Target: a bacterial winged helix-turn-helix domain-containing protein (the sequence may be a single domain of it).

Target sequence: MEKKNNDKEKLKALRQERAAYIENAREKIKTNNKLFKKIKAQIKDQAMTIPQIALEIKEPASKVLVYVSGLKKFGMAVEKEKDGDYYKYQLSSTD

Starting nanobody, numbered sequentially along the chain: DVQLQASGGGSVQAGGSLRLSCVASQNIVFTASMGWYRQVPGSQRERVALINDEGSVVAGSVEGRFTISRDNAKNSIYLQMNNLKPEDSAVYYCRANEKKKYWGQGTQVTVSS

Backbone model:
Amino acid sequence: MEKKNNDKEKLKALRQERAAYIENAREKIKTNNKLFKKIKAQIKDQAMTIPQIALEIKEPASKVLVYVSGLKKFGMAVEKEKDGDYYKYQLSSTD
Amino acid sequence: DVQLQASGGGSVQAGGSLRLSCVASQNIVFTASMGWYRQVPGSQRERVALINDEGSVVAGSVEGRFTISRDNAKNSIYLQMNNLKPEDSAVYYCRANEKKKYWGQGTQVTVSS
């Protein structure tokens, strides 16, 4: 009886820790999705360089580069012509 | 509603300079990006320079030659164009980032070799 109650208390504590962890992960995903939406809105109908996107959405260019690189890796964005030292990026969907 | 009018274009020899001006309506808040665009007949409009309350960027083709600036007291943005090349010949437009279809009248820049 006592050993069974200790196992129930351990399991309950693990479930509570897991629930907090899942909620933190959900908030990170929600924040990331917001930034992806901002970037996608900028390059949906036009090709833009990383500095141009960064200026429009008011985020650091280094951060925008990470997110655009992710979009490219998943086939959601493509490189277009260069503008100076920077490639322009646009969403893969049809114009 | 914001209305923007570009002026200051003209004809100049290659290597010359021009300064374009754009005046916005009195009730604009300059928190959105504003910019200069150019178009050669038969081509899409090209972003030349952008500016907002955090900074500015110019296109790679004009880096080191063009500078965008703004004067909030005059509701104006400017484009200083130095070392002009024949490839810079176009109609130049200024725009706030809220217009989609209407660009207004631009100002012609013609650079002869």

Every structure and binding outcome here came from computational prediction, and nothing was measured.

## Ser33Ala and Ser56Ala

The first mutant combined Ser33Ala in CDR1 with Ser56Ala in CDR2 and was predicted to be harmless, leaving the starting design as the baseline. Ser33 had hydrogen-bonded to target Glu56, whereas alanine simply rested against it. Binder position 56 only grazed target Leu55 in both designs, and the binder's Leu50 lost contact with that leucine. The serine's hydrogen bond therefore appeared dispensable.

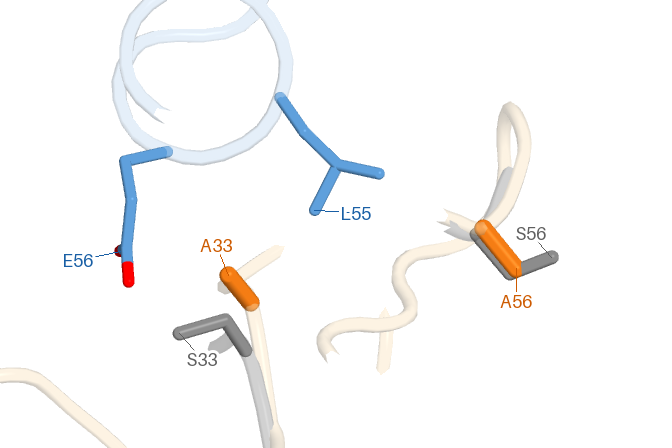
Ser33Ala and Ser56Ala beside target Leu55 and Glu56, with old side chains in gray, new ones in orange and target residues in blue. In every panel, a dashed line is a polar contact in that particular model; the discussion ignores those that don't recur across predictions.

## Ser33Val and Asp53Glu

Pairing Ser33Val with Asp53Glu in CDR2 gave a predicted gain, and this mutant became the baseline. Valine exchanged the hydrogen bond to target Glu56 for packing against target Leu55, Glu56 and Lys58, while Arg95 in CDR3 gained a salt bridge to that glutamate. Asp53 had formed a salt bridge with target Lys58, but Glu53 held no consistent contact in this model, and the binder's Glu54 also left the lysine. A small branched side chain may suit the nonpolar parts of those three target residues, although neither substitution was tested alone.

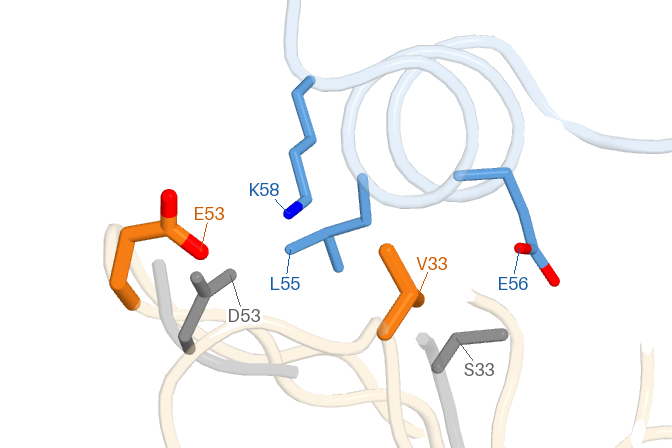
Ser33Val and Asp53Glu with target Leu55, Glu56 and Lys58.

## Ser56Gly

Ser56Gly left the modelled interaction about as strong as before, and the baseline stayed. Glycine brushed target Leu55 just as serine had, although the binder's Val57 lost its contact with target Gln52. The serine side chain seemed to contribute little.

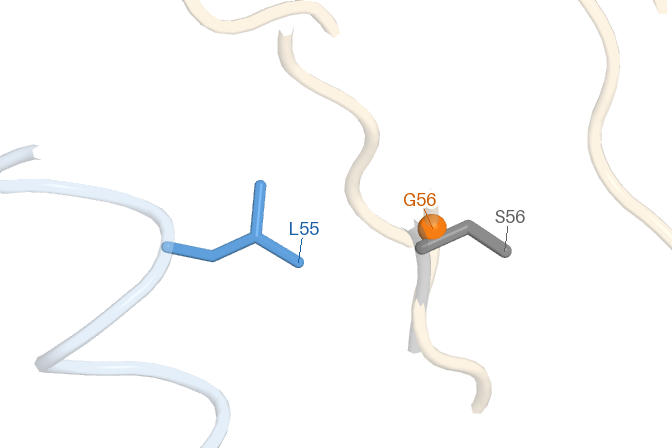
Ser56Gly next to target Leu55.

## Asn52Ser and Ser56Gly

With Asn52Ser and Ser56Gly together in CDR2, the mutant came out far behind in the prediction and was dropped. Asn52 had hydrogen-bonded to the backbone of target Leu55 and packed against that residue, and the mutant could not be placed reliably on the target. Since Ser56Gly alone had been harmless, Asn52Ser was the likely cause. Serine may be too short to reach the same backbone.

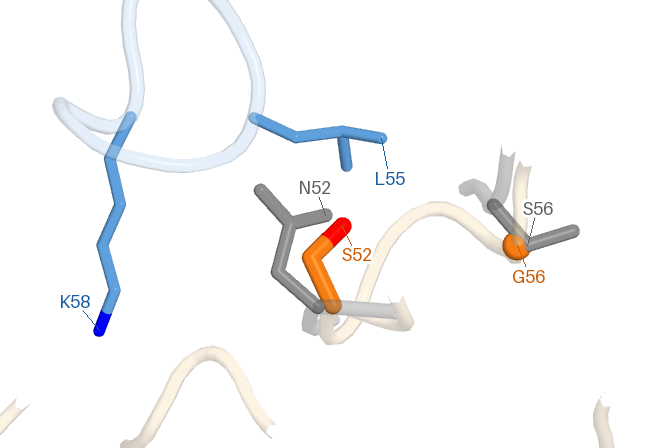
Asn52Ser and Ser56Gly overlaid on the baseline pose, with target Leu55 and Lys58.

## Val33Thr and Leu50Tyr

Val33Thr, combined with Leu50Tyr in CDR2, was predicted to be very harmful, so neither was kept. Val33 had lain against target Leu55, Glu56 and Lys58, and Leu50 against the target's helical residues Gln52, Leu55 and Glu56. No convincing complex emerged for the mutant. Threonine adds polarity and tyrosine adds bulk, and either could have disturbed this packing.

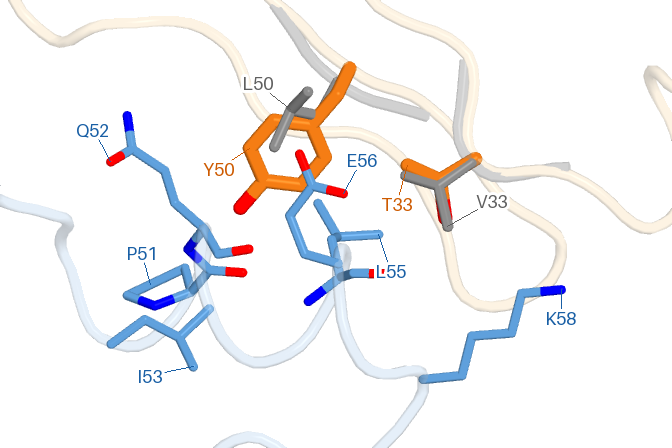
Val33Thr and Leu50Tyr overlaid on the baseline pose, near target Gln52, Leu55, Glu56 and Lys58.

## Val33Tyr

Val33Tyr produced a large predicted loss and was discarded. Valine had fitted against target Leu55, Glu56 and Lys58, but with tyrosine the binding arrangement became uncertain. A space that had accepted serine, alanine and valine was probably too tight for an aromatic ring.

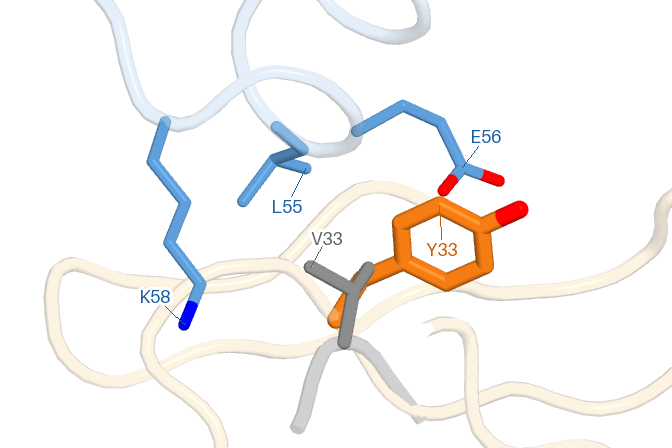
Val33Tyr overlaid on the baseline pose, with target Leu55, Glu56 and Lys58.

## Asn97Arg

The modelled interaction got stronger with Asn97Arg in CDR3, and the substitution joined the baseline. Asparagine had made a hydrogen bond to target Glu56. Arginine formed a salt bridge with that glutamate and also hydrogen-bonded to its backbone. A long, positively charged side chain can engage both parts of an acidic residue, which plausibly explained the gain.

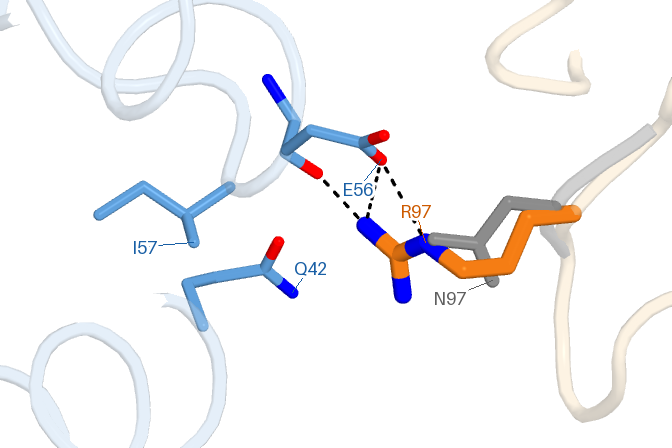
Asn97Arg with target Gln42, Glu56 and Ile57.

## Ser56Asn

The Ser56Asn mutant ranked far lower in the prediction and was set aside. The binder's serine had only skimmed target Leu55, yet asparagine left the nanobody without a dependable position on the target. So faint a contact did not explain the loss. As glycine and alanine had been tolerated, the larger side chain may have crowded the interface or altered CDR2.

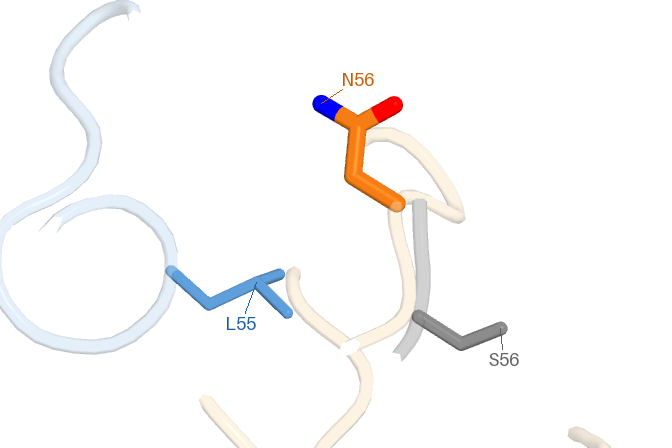
Ser56Asn overlaid on the baseline pose, beside target Leu55.

## Ser56Arg and Arg95Lys

Ser56Arg together with Arg95Lys was also predicted to be very harmful, and the baseline was unchanged. Before the substitutions, binder Ser56 grazed target Leu55 and Arg95 formed a salt bridge with target Glu56. Afterwards, no reliable binding mode was found. Arginine at 56 fitted the suspicion that larger residues were unwelcome there, but the effect of lysine at 95 could not be separated from it.

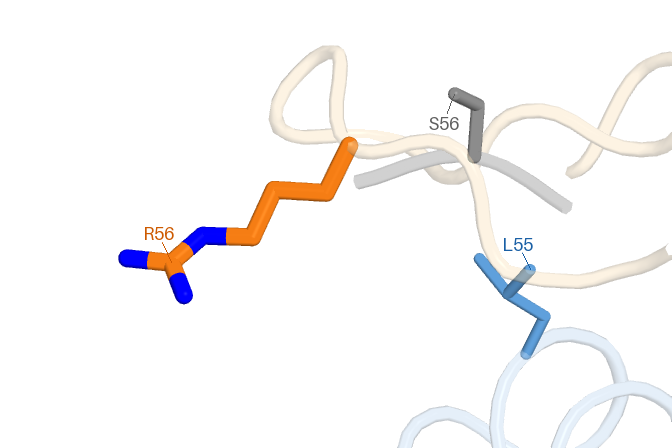
Ser56Arg overlaid on the baseline pose, beside target Leu55.

## Glu53Val

Glu53Val came out behind in the prediction and was not retained. Although Glu53 had lacked a steady partner when first introduced, in the current baseline it packed against target Lys58 and formed a salt bridge with it. Valine made no lasting contact with the target. Being short and uncharged, it presumably could neither reach the lysine nor complement its charge.

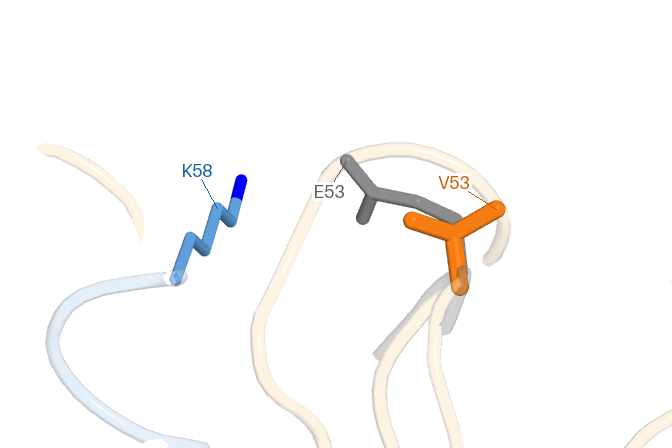
Glu53Val with target Lys58.

## Ser56Asp

A large predicted loss followed Ser56Asp, so serine stayed. In place of serine's glancing contact with target Leu55, there was no trustworthy model of the complex. Neutral, positive and negative replacements at this binder position had now all appeared in mutants that ranked far lower, which pointed to size more than charge.

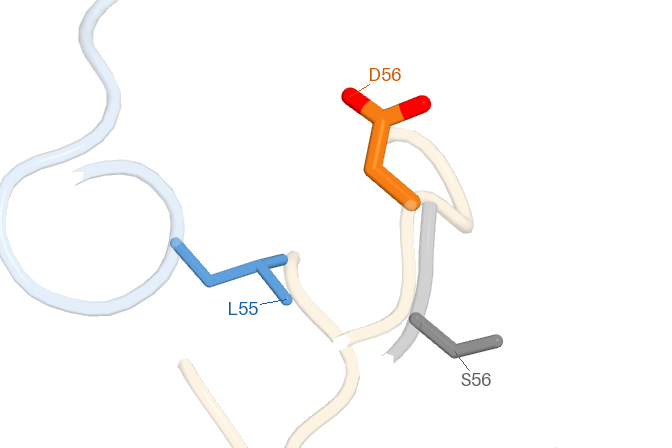
Ser56Asp overlaid on the baseline pose, beside target Leu55.

## Glu54Phe

Glu54Phe in CDR2 was predicted to be helpful and was carried into the baseline. Glu54 had no consistent partner on the target, whereas phenylalanine packed against target Lys58. An aromatic ring can lie along the hydrocarbon stem of a lysine, and this may have contributed. Removing an unpaired negative charge next to the binder's Glu53 could also have helped.

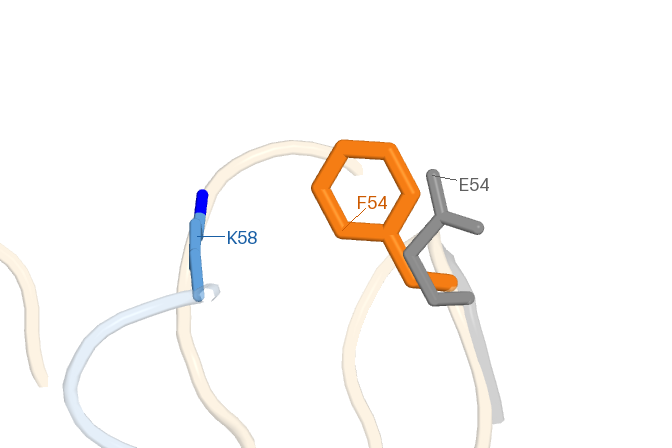
Glu54Phe with target Lys58.

## Leu50Ala and Val57Ile

The mutant carrying Leu50Ala and Val57Ile in CDR2 ranked far lower in the prediction and was rejected. Leu50 had covered target Gln52, Leu55 and Glu56, and Val57 had covered target Pro51, Gln52 and Leu55. The mutant's placement on this helix was too uncertain to assign contacts. Alanine may have left a gap, or isoleucine may have crowded the helix, and the pairing did not distinguish the two.

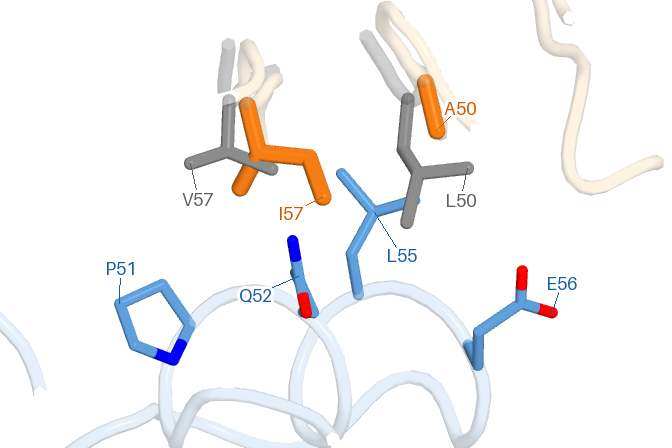
Leu50Ala and Val57Ile with target Pro51, Gln52, Leu55 and Glu56.

## Asn52Ser and Arg97Lys

Asn52Ser with Arg97Lys made the modelled interaction much weaker, and both were dropped. Lys97 preserved arginine's salt bridge and backbone hydrogen bond to target Glu56. Ser52, however, lost asparagine's hydrogen bond to the backbone of target Leu55 and only just reached that residue. The binder's Glu53 also stopped packing against target Lys58. These contacts and the earlier Asn52Ser mutant cast suspicion on position 52, though a cost from the lysine could not be excluded.

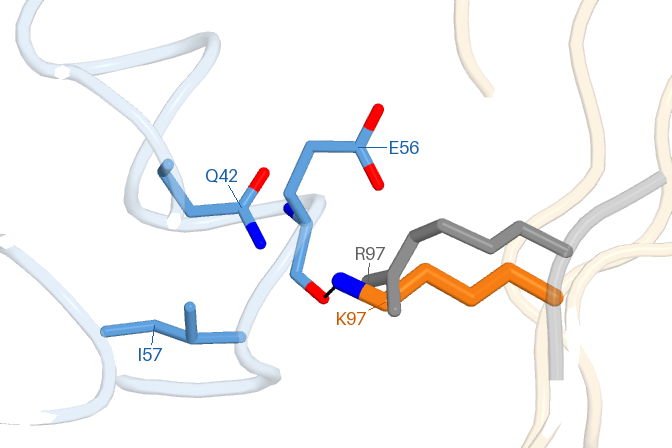
Arg97Lys with target Gln42, Glu56 and Ile57.

## Gly55Val

Gly55Val in CDR2 brought a large predicted loss and was not kept. Valine packed against target Leu55, which glycine had merely brushed, but the binder's Phe54 lost its contact with target Lys58. Glycine permits backbone angles that valine disfavors, so the substitution may have strained the loop despite adding a hydrophobic contact.

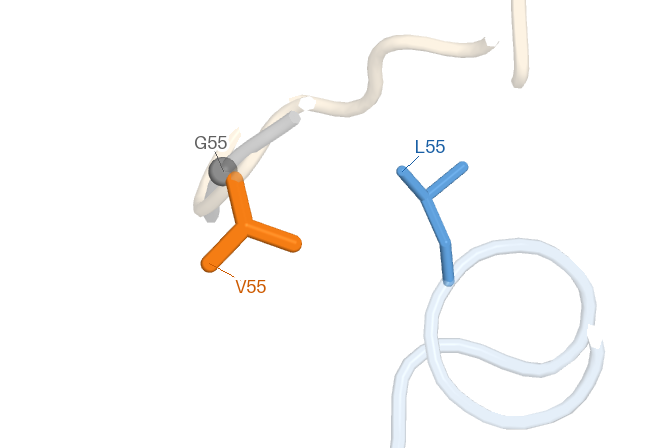
Gly55Val beside target Leu55.

## Phe54His

Phe54His was predicted to be harmless, with no clear gain, so the baseline kept phenylalanine. Histidine made no steady target contact, whereas phenylalanine had rested on target Lys58. That packing alone therefore did not explain the earlier gain from Glu54Phe. Replacing the acidic side chain, which both rings did, may have mattered more.

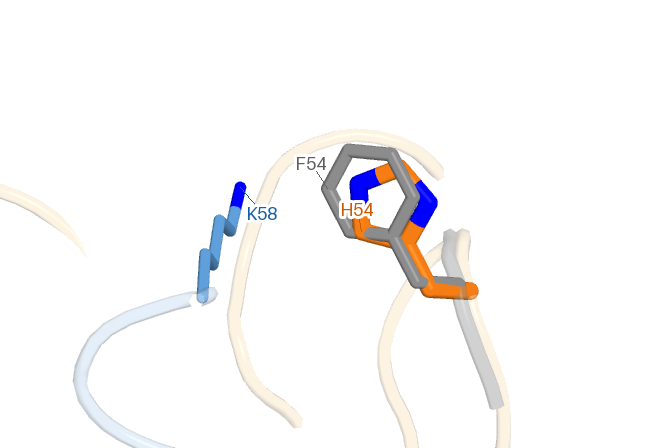
Phe54His with target Lys58.

## The best design

The best design carried Ser33Val, Asp53Glu, Glu54Phe and Asn97Arg. It came out far ahead of the starting nanobody in the prediction, with moderate confidence in the modelled interface.

Final sequence: DVQLQASGGGSVQAGGSLRLSCVASQNIVFTAVMGWYRQVPGSQRERVALINEFGSVVAGSVEGRFTISRDNAKNSIYLQMNNLKPEDSAVYYCRAREKKKYWGQGTQVTVSS

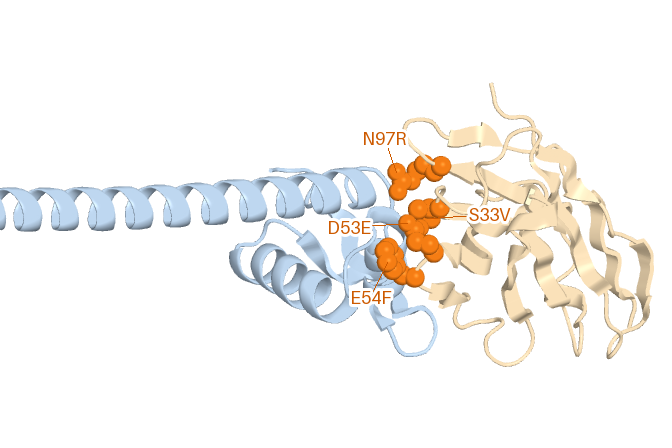
The whole final complex, with the target in pale blue, the binder in pale orange and side chains that differ from the start as orange spheres.

## What the predictions favored

The modelled interface centered on the target helix bearing Pro51, Gln52, Leu55 and Glu56, and on Lys58 in the following loop. Against the helix, the predictions favored compact hydrophobic binder residues (Val33, Leu50 and Val57), with Asn52 hydrogen-bonding to the backbone of target Leu55. Valine at 33, leucine at 50, valine at 57 and asparagine at 52 were each supported largely by double mutants, leaving their separate contributions less certain.

Complementary charge was favored on either side. Binder Arg95 and Arg97 paired with target Glu56, while binder Glu53 paired with target Lys58. At binder position 54, phenylalanine was preferred to glutamate, and histidine did about as well.

Three further binder residues made contacts but were never varied. The Thr31 backbone hydrogen-bonded to target Lys58, and the backbone of framework Gly60 to target Asp83. Framework Arg47 hydrogen-bonded to target Gln46 and packed against target Met48 and Gln52.

Within the binder, the predictions argued against tyrosine at 33, shortening Asn52, removing the acid at 53, replacing Gly55 with valine, and side chains larger than serine at 56. Positions 55 and 56 hardly touched the target, yet the models favored keeping both small.